# Shaping a minibinder against a cyanovirin-N domain, swap by swap

A tryptophan on one of the target's strands offers its broad aromatic ring to an approaching binder. The target is a cyanovirin-N domain-containing protein from Aspergillaceae, and the binder is a 63-residue helical miniprotein. All structures and binding effects here are computed rather than measured, so they may be mistaken.

Target: MSSFAESSRDVRIENRGPETWLVCEAQAEDGSWQPAEINLDDVIGNDDGWFSRDTTGFTQSADDITFEFRGSEPWLEAELPTRDGGSRGRQGINLGLHITNNDGNLEWYVSIEIYHWGH

Starting binder: QRRILPDTFTPEQRAQIREILKKSLSGRARDLLEEFGIDPDNFTDEDFDRLSDAQIAALLRAV

The two are predicted to dock like this:
């Protein structure tokens, strides 16, 4: 299973209040391009200055949230404060490991790395 | 269908995981590599081959 990025276009993030959304057009199985989006604050949090998958709400504490491709890999980056107010420098998470395109819909995989390569 | 992360890996699975890690080292995963005695900025195939199945599972949970 490849990441959503290989079958999606116009991939970007959008700020929507206290939330950061990943937005794109994802290609469905019939070849059509479907508007698709996923709320990253439903699936990503800040754990003591690290991006924490399968948690929530990273945006409220984050600074300078950006999205960019590094080669073909879709990276979300931000400054994330630690619990004591410090910094670990700029943090990143490769969304391509965690999000898939299922027939034109973006889905988040919990514990995804094993499910991508076993079958 | 979602599967629980295994605690042992075949050689084919290890090869696939190596490629995932090369593309996806996060701060947490980098800290684990340092704890394992591996330079995350020069993470070689030989370094990967030294990792136990338990260490690989920990890295996969961290990326």
């Amino acid at each position: 299973m490849s990441s959503f990025a290989e079958s999606s276009r116009d991939v970007r993030i959008e700020n929507r209040g206290p939330e950061t959304w990943l937005v794109c057009e994802a290609q469905a199985e019939d070849g059509s391009w479907q508007p698709a989006e996923i709320n990253l604050d439903d699936v990503i949090g800040n754990d003591d200055g690290w991006f924490s998958r399968d948690t929530t709400g990273f945006t409220q504490s984050a600074d300078d949230i950006t999205f960019e491709f590094r080669g073909s890999e879709p990276w979300l980056e931000a400054e994330l404060p630690t619990r004591d107010g410090g910094s670990r420098g700029r943090q990143g998470i490769n969304l391509g490991l965690h999000i898939t395109n299922n027939d034109g819909n973006l889905e988040w995989y919990v514990s995804i790395e094993i499910y991508h390569w076993g079958h | 269908q979602r599967r629980i992360l295994p605690d042992t890996f075949t050689p084919e699975q290890r090869a696939q995981i190596r490629e995932i890690l090369k593309k996806s080292l996060s701060g947490r995963a980098r800290d684990l590599l340092e704890e394992f005695g591996i330079d995350p900025d020069n993470f070689t195939d030989e370094d990967f081959d030294r990792l136990s199945d338990a260490q690989i599972a920990a890295l996969l949970r961290a990326v």

That tryptophan is the target's W50, and the binder's R28 and D31 rest against it. Nearby, binder R28 forms a salt bridge with target D47, while binder K23 forms one with target E73. Binder I20, S24 and V63 gather around target L97, and the binder's N-terminal loop lies along target V110 to I114.

Every swap is made in the binder. Each mutant is compared with the baseline, the best design so far.

## 1. I4E and S26T

Binder I4 grazes target Y115, and binder S26 grazes target G92. With both swapped, computed binding goes up sharply, and this mutant becomes the baseline. T26 packs on target I93, while E4 only brushes target I112 and binder S24 leaves target L97. Threonine's extra methyl group plausibly suits the hydrophobic isoleucine, though either swap could be responsible.

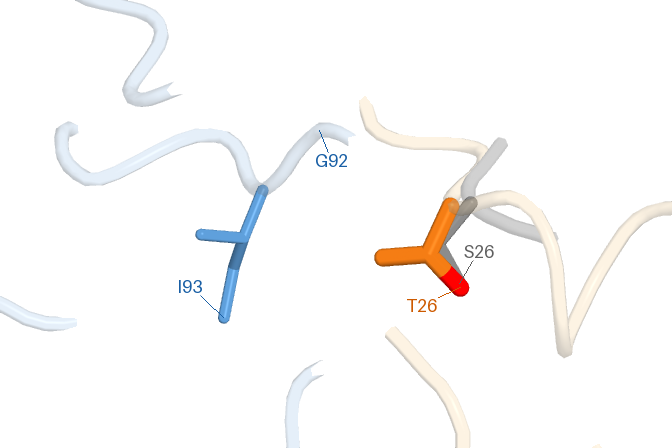
S26T beside target G92 and I93, with the old side chain gray, the new one orange and target residues blue. Only one of the repeated predictions is pictured each time, with dashes for its possible hydrogen bonds; a bond that most other predictions lack is treated as absent in the text.

## 2. Q13H, Q16H, R28Y and L60I

Binder Q16 and L60 lie against target W117, which Q13 just reaches. L60 also makes a backbone hydrogen bond to target R53, and R28 rests on target W50. Predicted binding is reduced. H13 now meets W117 and Y28 keeps W50, but H16 leaves W117, and I60 shifts to target Y115 without the R53 bond. Binder T26 also loses target I93. These losses may outweigh the contacts gained.

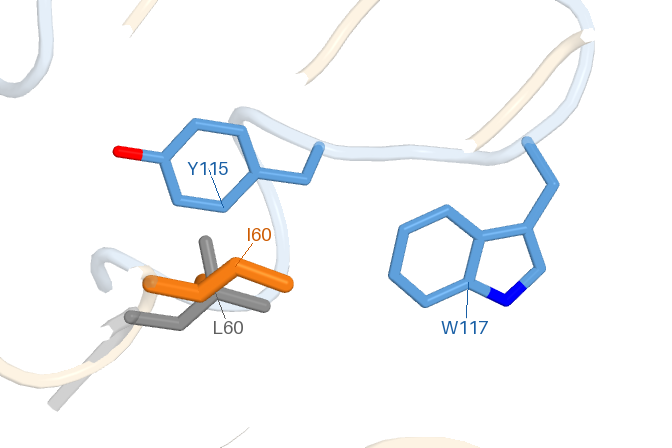
L60I with target Y115 and W117.

## 3. R3K, I17L, K23H and G27N

Binder K23 makes its salt bridge to target E73 and a backbone hydrogen bond to target N94. I17 contacts target W117, R3 skims target I112, and G27 skims target W50, Q91 and G92. Predicted affinity is much lower. N27 gains a hydrogen bond to the backbone of target R90, but K3 and L17 find no lasting partner, and H23 hardly reaches E73. Shorter and mostly uncharged, histidine is probably a poor substitute for lysine here.

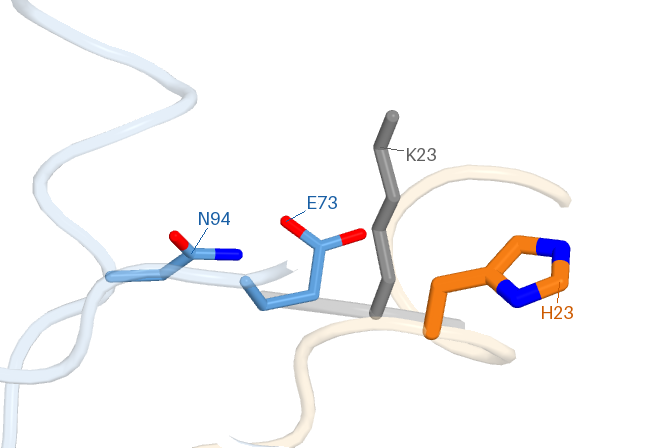
K23H with target E73 and N94.

## 4. E4L and R28I

Binder E4 brushes target I112, and R28 lies on target W50. The pair of swaps is computed to be strongly unfavorable, and the mutant cannot be placed reliably on the target. Isoleucine lacks arginine's reach and charge, which may matter beside W50 and the acidic target D47, but E4L could also contribute.

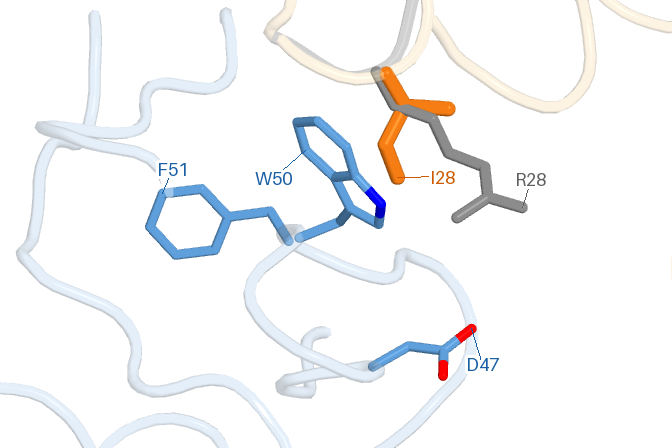
R28I laid onto the earlier design's pose, with target D47, W50 and F51.

## 5. Q16V and V63L

Binder Q16 sits on target W117. V63 packs on target L97 and makes a backbone hydrogen bond to target R53. Predicted binding is improved, and both swaps join the baseline. V16 stays on W117, while L63 keeps the old contacts and adds a backbone hydrogen bond to target H98. Valine may suit the aromatic ring better, or leucine may seat the chain's end more snugly.

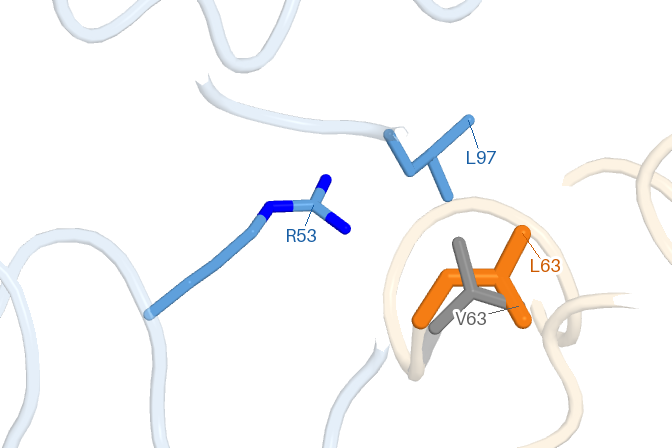
V63L with target R53 and L97.

## 6. E4S, Q13F, D31P and L63I

Binder Q13 contacts target W117, D31 contacts target W50, and L63 engages target R53, L97 and H98. E4 has no regular partner. Computed binding goes down steeply, leaving no dependable model of the complex. Proline is one suspect, since it cannot donate the backbone hydrogen bond that helix 2 would normally use.

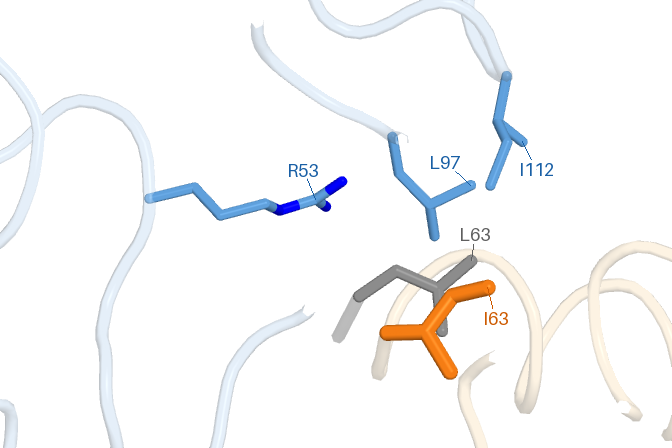
L63I with target R53, L97 and I112.

## 7. L5I and E12K

Binder L5 leans on target Y115, while E12 makes no lasting contact. Predicted binding is essentially unchanged, so the baseline stays. I5 keeps Y115, K12 reaches target G118, and binder R2 gains a salt bridge to target D54. Binder L63, however, loses its bond to target R53, so gains and losses may cancel.

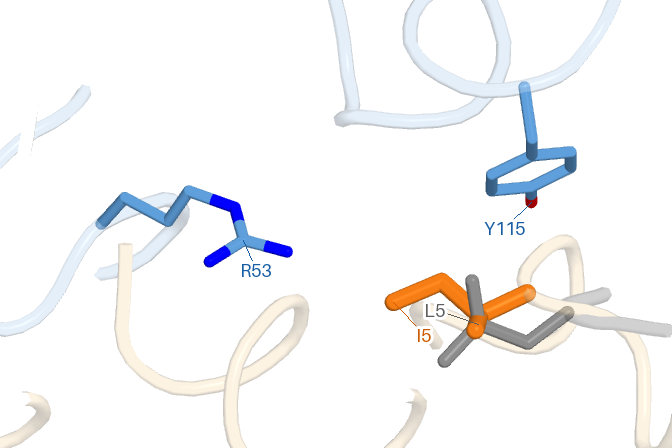
L5I with target R53 and Y115.

## 8. Q1L and L5Y

Binder Q1 is free of the target, and L5 rests on target Y115. Predicted affinity stays about level, and neither swap is kept. L1 remains free, while Y5 trades the Y115 packing for a hydrogen bond to target R53, apparently an even exchange.

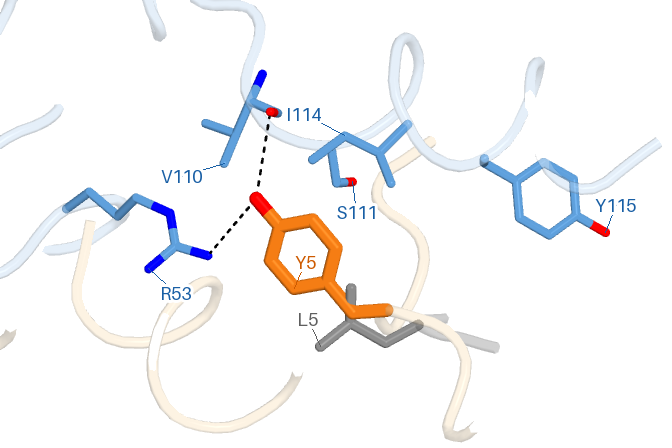
L5Y with target R53, V110, S111, I114 and Y115.

## 9. Q1N, L5I, E35R and E46A

Of these binder residues, only L5 has a steady partner, target Y115. Predicted affinity is higher, and all four swaps enter the baseline. N1 settles on target V110, I5 just reaches target R53, and binder L63 loses its bond to R53. R35 and A46 remain out of contact, so the contacts explain little. Removing two glutamates and adding an arginine may help against this acidic target.

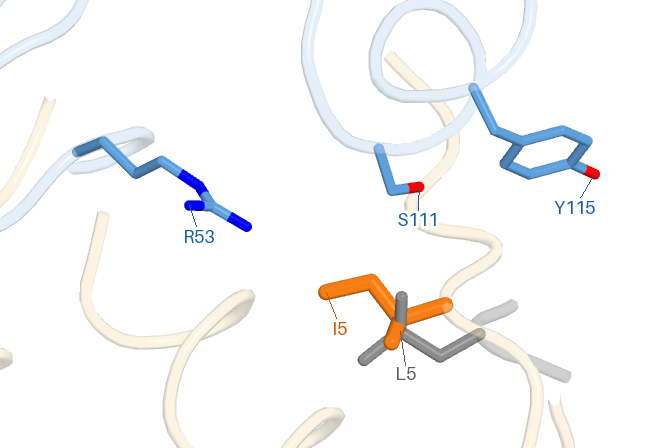
L5I with target R53, S111 and Y115.

## 10. I20L and G27D

Binder I20 packs on target L97 and W117, and G27 lies lightly against target W50, Q91 and G92. This mutant is computed to be unfavorable. D27 packs on W50 and hydrogen-bonds to Q91, but L20 loses W117 and hardly meets L97, and binder T26 leaves target I93. The new polar contact seems not to repay the lost hydrophobic fit.

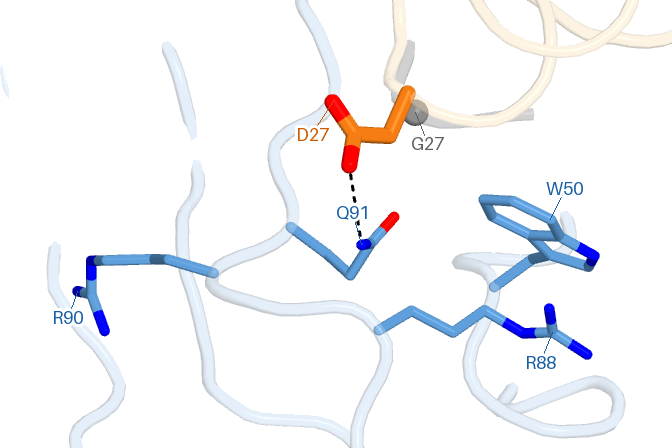
G27D with target W50, R88, R90 and Q91.

## 11. E4D and K23P

Binder E4 skims target S111 and Y115. K23 packs on target M1, pairs with target E73 and bonds through the backbone to target N94. Computed binding goes down. D4 gains packing on target I112, but P23 only grazes target W75 and N94. Losing lysine's salt bridge and hydrogen bond is the likely cost.

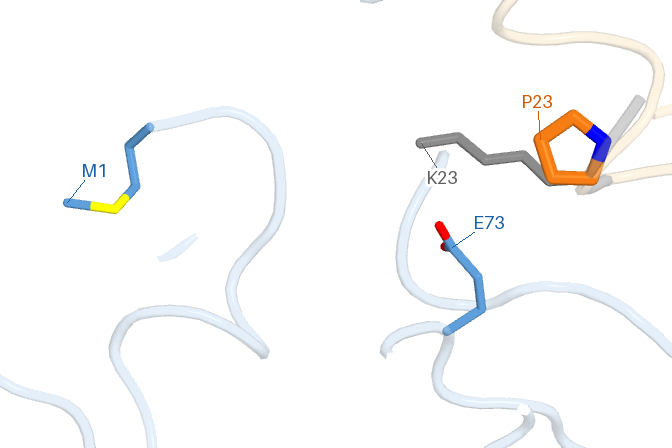
K23P with target M1 and E73.

## 12. R3K, E4T, I5Y and L63D

Binder R3 contacts target D54, E4 brushes target S111 and Y115, and I5 brushes target R53. L63 engages target L97 and H98. Predicted binding is greatly reduced, and no trustworthy arrangement emerges. Aspartate would put a charge against hydrophobic L97, a plausible cause that the other swaps keep us from confirming.

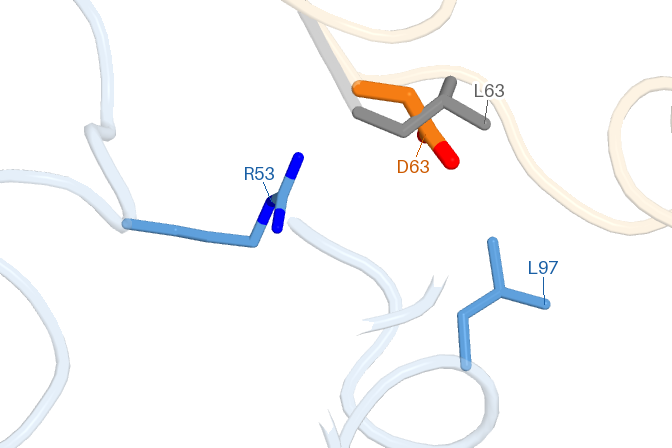
L63D with target R53 and L97.

## 13. S24T and A62W

Binder S24 hydrogen-bonds to target N94, while A62 has no stable contact. Predicted affinity is far lower. T24 touches N94 without the hydrogen bond, and W62 presses on target D47 and S52. Binder R28 loses its salt bridge to D47, and binder K23 its bond to N94 and its packing on target E73. The added bulk may push these polar partners out of alignment.

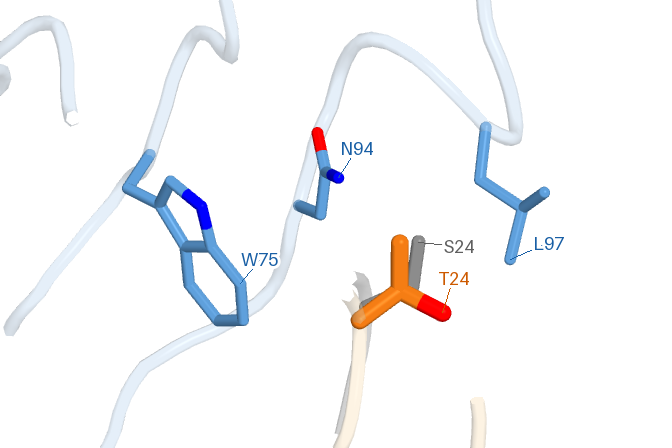
S24T with target W75, N94 and L97.

## 14. R2M and R61M

Binder R2 grazes target V110 and S111, and R61 grazes target R53. Computed binding holds about steady, and the baseline is retained. M2 packs on V110, while M61 remains at the fringe of R53. Neither arginine appears essential.

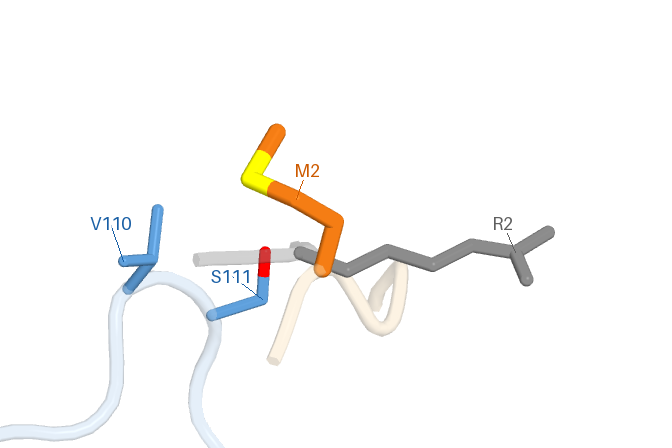
R2M with target V110 and S111.

## 15. E4L, Q13E, L25G and D31E

Binder D31 rests on target W50, L25 skims target W75, E4 skims target S111 and Y115, and Q13 has no steady contact here. The combination is computed to be highly unfavorable, and its placement is uncertain. Glycine may loosen the loop between S24 and T26. E4L also appeared in mutant 4, but neither case isolates it.

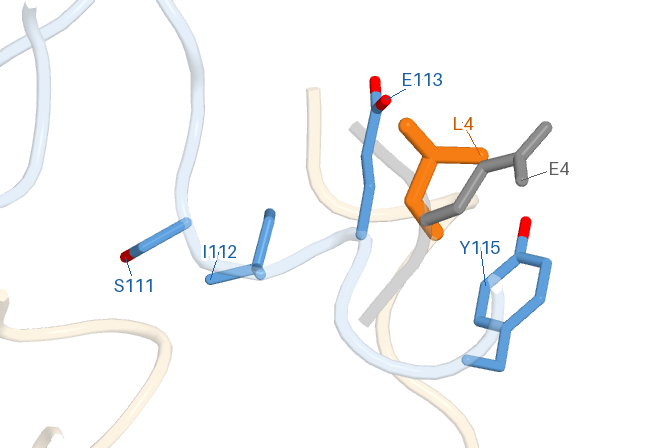
E4L with target S111, I112, E113 and Y115.

## 16. I5M and L60A

Binder I5 just reaches target R53. L60 packs on target I114 and makes a backbone hydrogen bond to R53. Computed binding goes down a long way. M5 and A60 both meet target Y115, and A60 keeps the R53 bond, but the I114 packing disappears. Binder K23 also loses target E73 and N94, suggesting that the smaller side chain lets the whole binder shift.

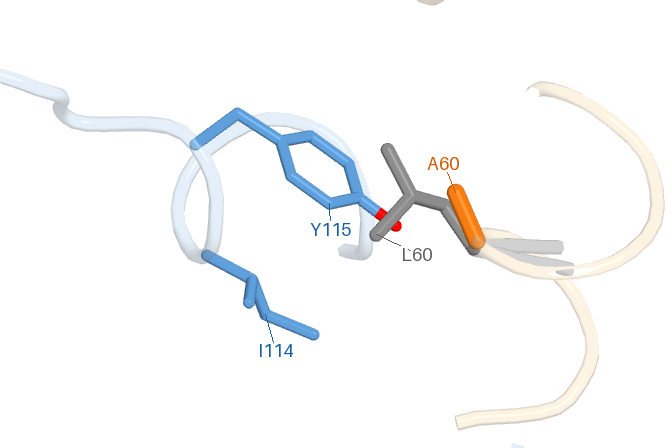
L60A with target I114 and Y115.

## 17. R2H, S24Q, R28I and L63W

Binder S24 bonds to target N94, R28 engages target D47 and W50, L63 engages target L97 and H98, and R2 brushes target V110 and S111. Predicted affinity is much lower, with no credible bound structure. Removing the R28 salt bridge while enlarging two interface residues may disrupt several anchors at once.

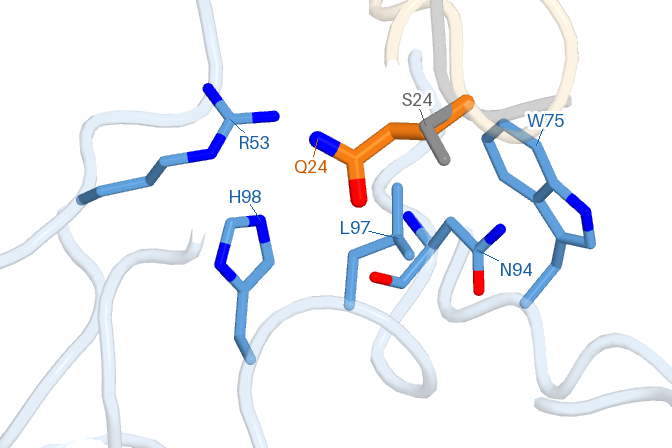
S24Q with target R53, W75, N94, L97 and H98.

## 18. K23Q and T26M

Binder K23 engages target M1, E73 and N94, and T26 sits on target I93. Predicted binding is sharply reduced. Neutral Q23 only grazes target E73, W75 and N94. M26 spreads over target W75, R90, Q91 and G92 but abandons I93. Broader contact evidently does not make up for the lost salt bridge and compact fit.

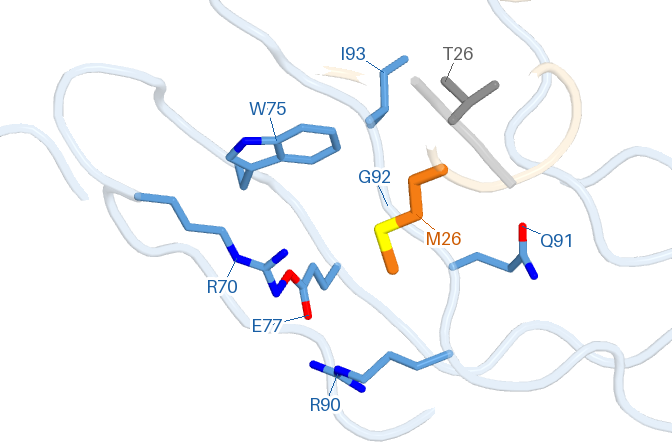
T26M with target R70, W75, E77, R90, Q91, G92 and I93.

## 19. I20Y and R61Q

Binder I20 packs on target L97 and W117, while R61 skims target R53. Computed binding goes down. Y20 keeps L97, reaches target I114 and hydrogen-bonds to the backbone of target M1, but loses W117. Q61 still skims R53. As with I20L, giving up W117 may be the cost.

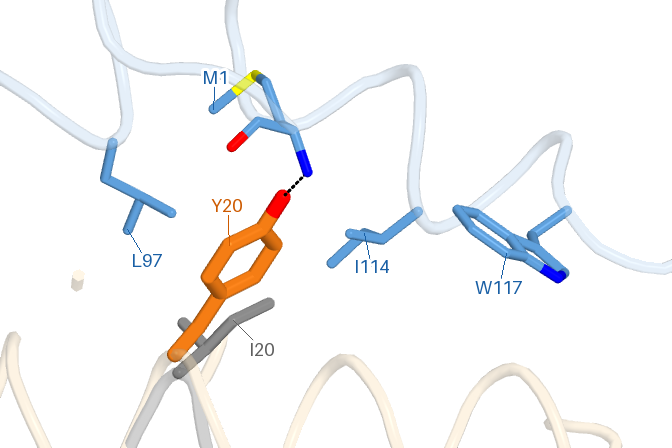
I20Y with target M1, L97, I114 and W117.

## The resulting design

The best design is mutant 9, carrying Q1N, I4E, L5I, Q16V, S26T, E35R, E46A and V63L. Its predicted affinity is much higher than the starting binder's, and its interface is modelled with confidence.

Final binder: NRREIPDTFTPEQRAVIREILKKSLTGRARDLLERFGIDPDNFTDADFDRLSDAQIAALLRAL

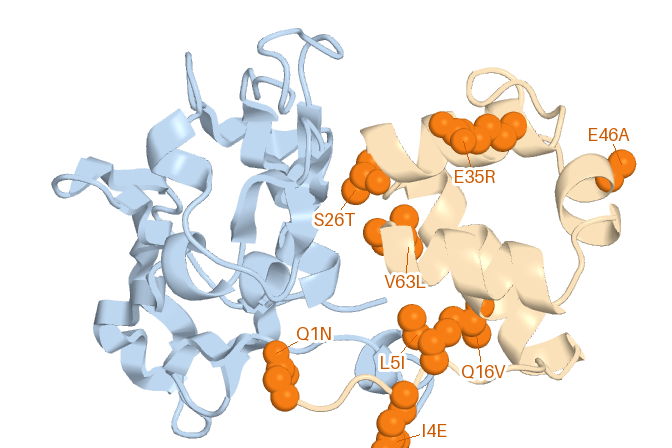
The final complex, with the target pale blue, the binder pale orange and side chains that differ from the start as orange spheres.

## What this target wants

The predictions favor aliphatic side chains on the target's hydrophobic patch: binder V16 and I20 on target W117, I20 and L63 on target L97, and L60 on target I114. Backbone hydrogen bonds from binder L60 and L63 to target R53 and H98 secure the chain's end.

They also favor long, positive side chains at binder K23 and R28, paired with target E73 and D47, with R28 and D31 resting on target W50. Small residues suit the loop between them, with binder S24 bonding to target N94 and T26 packing on target I93. Binder positions 1, 2, 5 and 61 appear more tolerant.

The predictions argue against removing the charge at binder 23 or 28, placing proline in the contact helices, enlarging 24 or 26, shrinking 60, or putting charge or great bulk at 63. Because every mutant combines swaps, these preferences are inferences, but new contacts repeatedly fail to improve computed binding when an existing anchor is lost.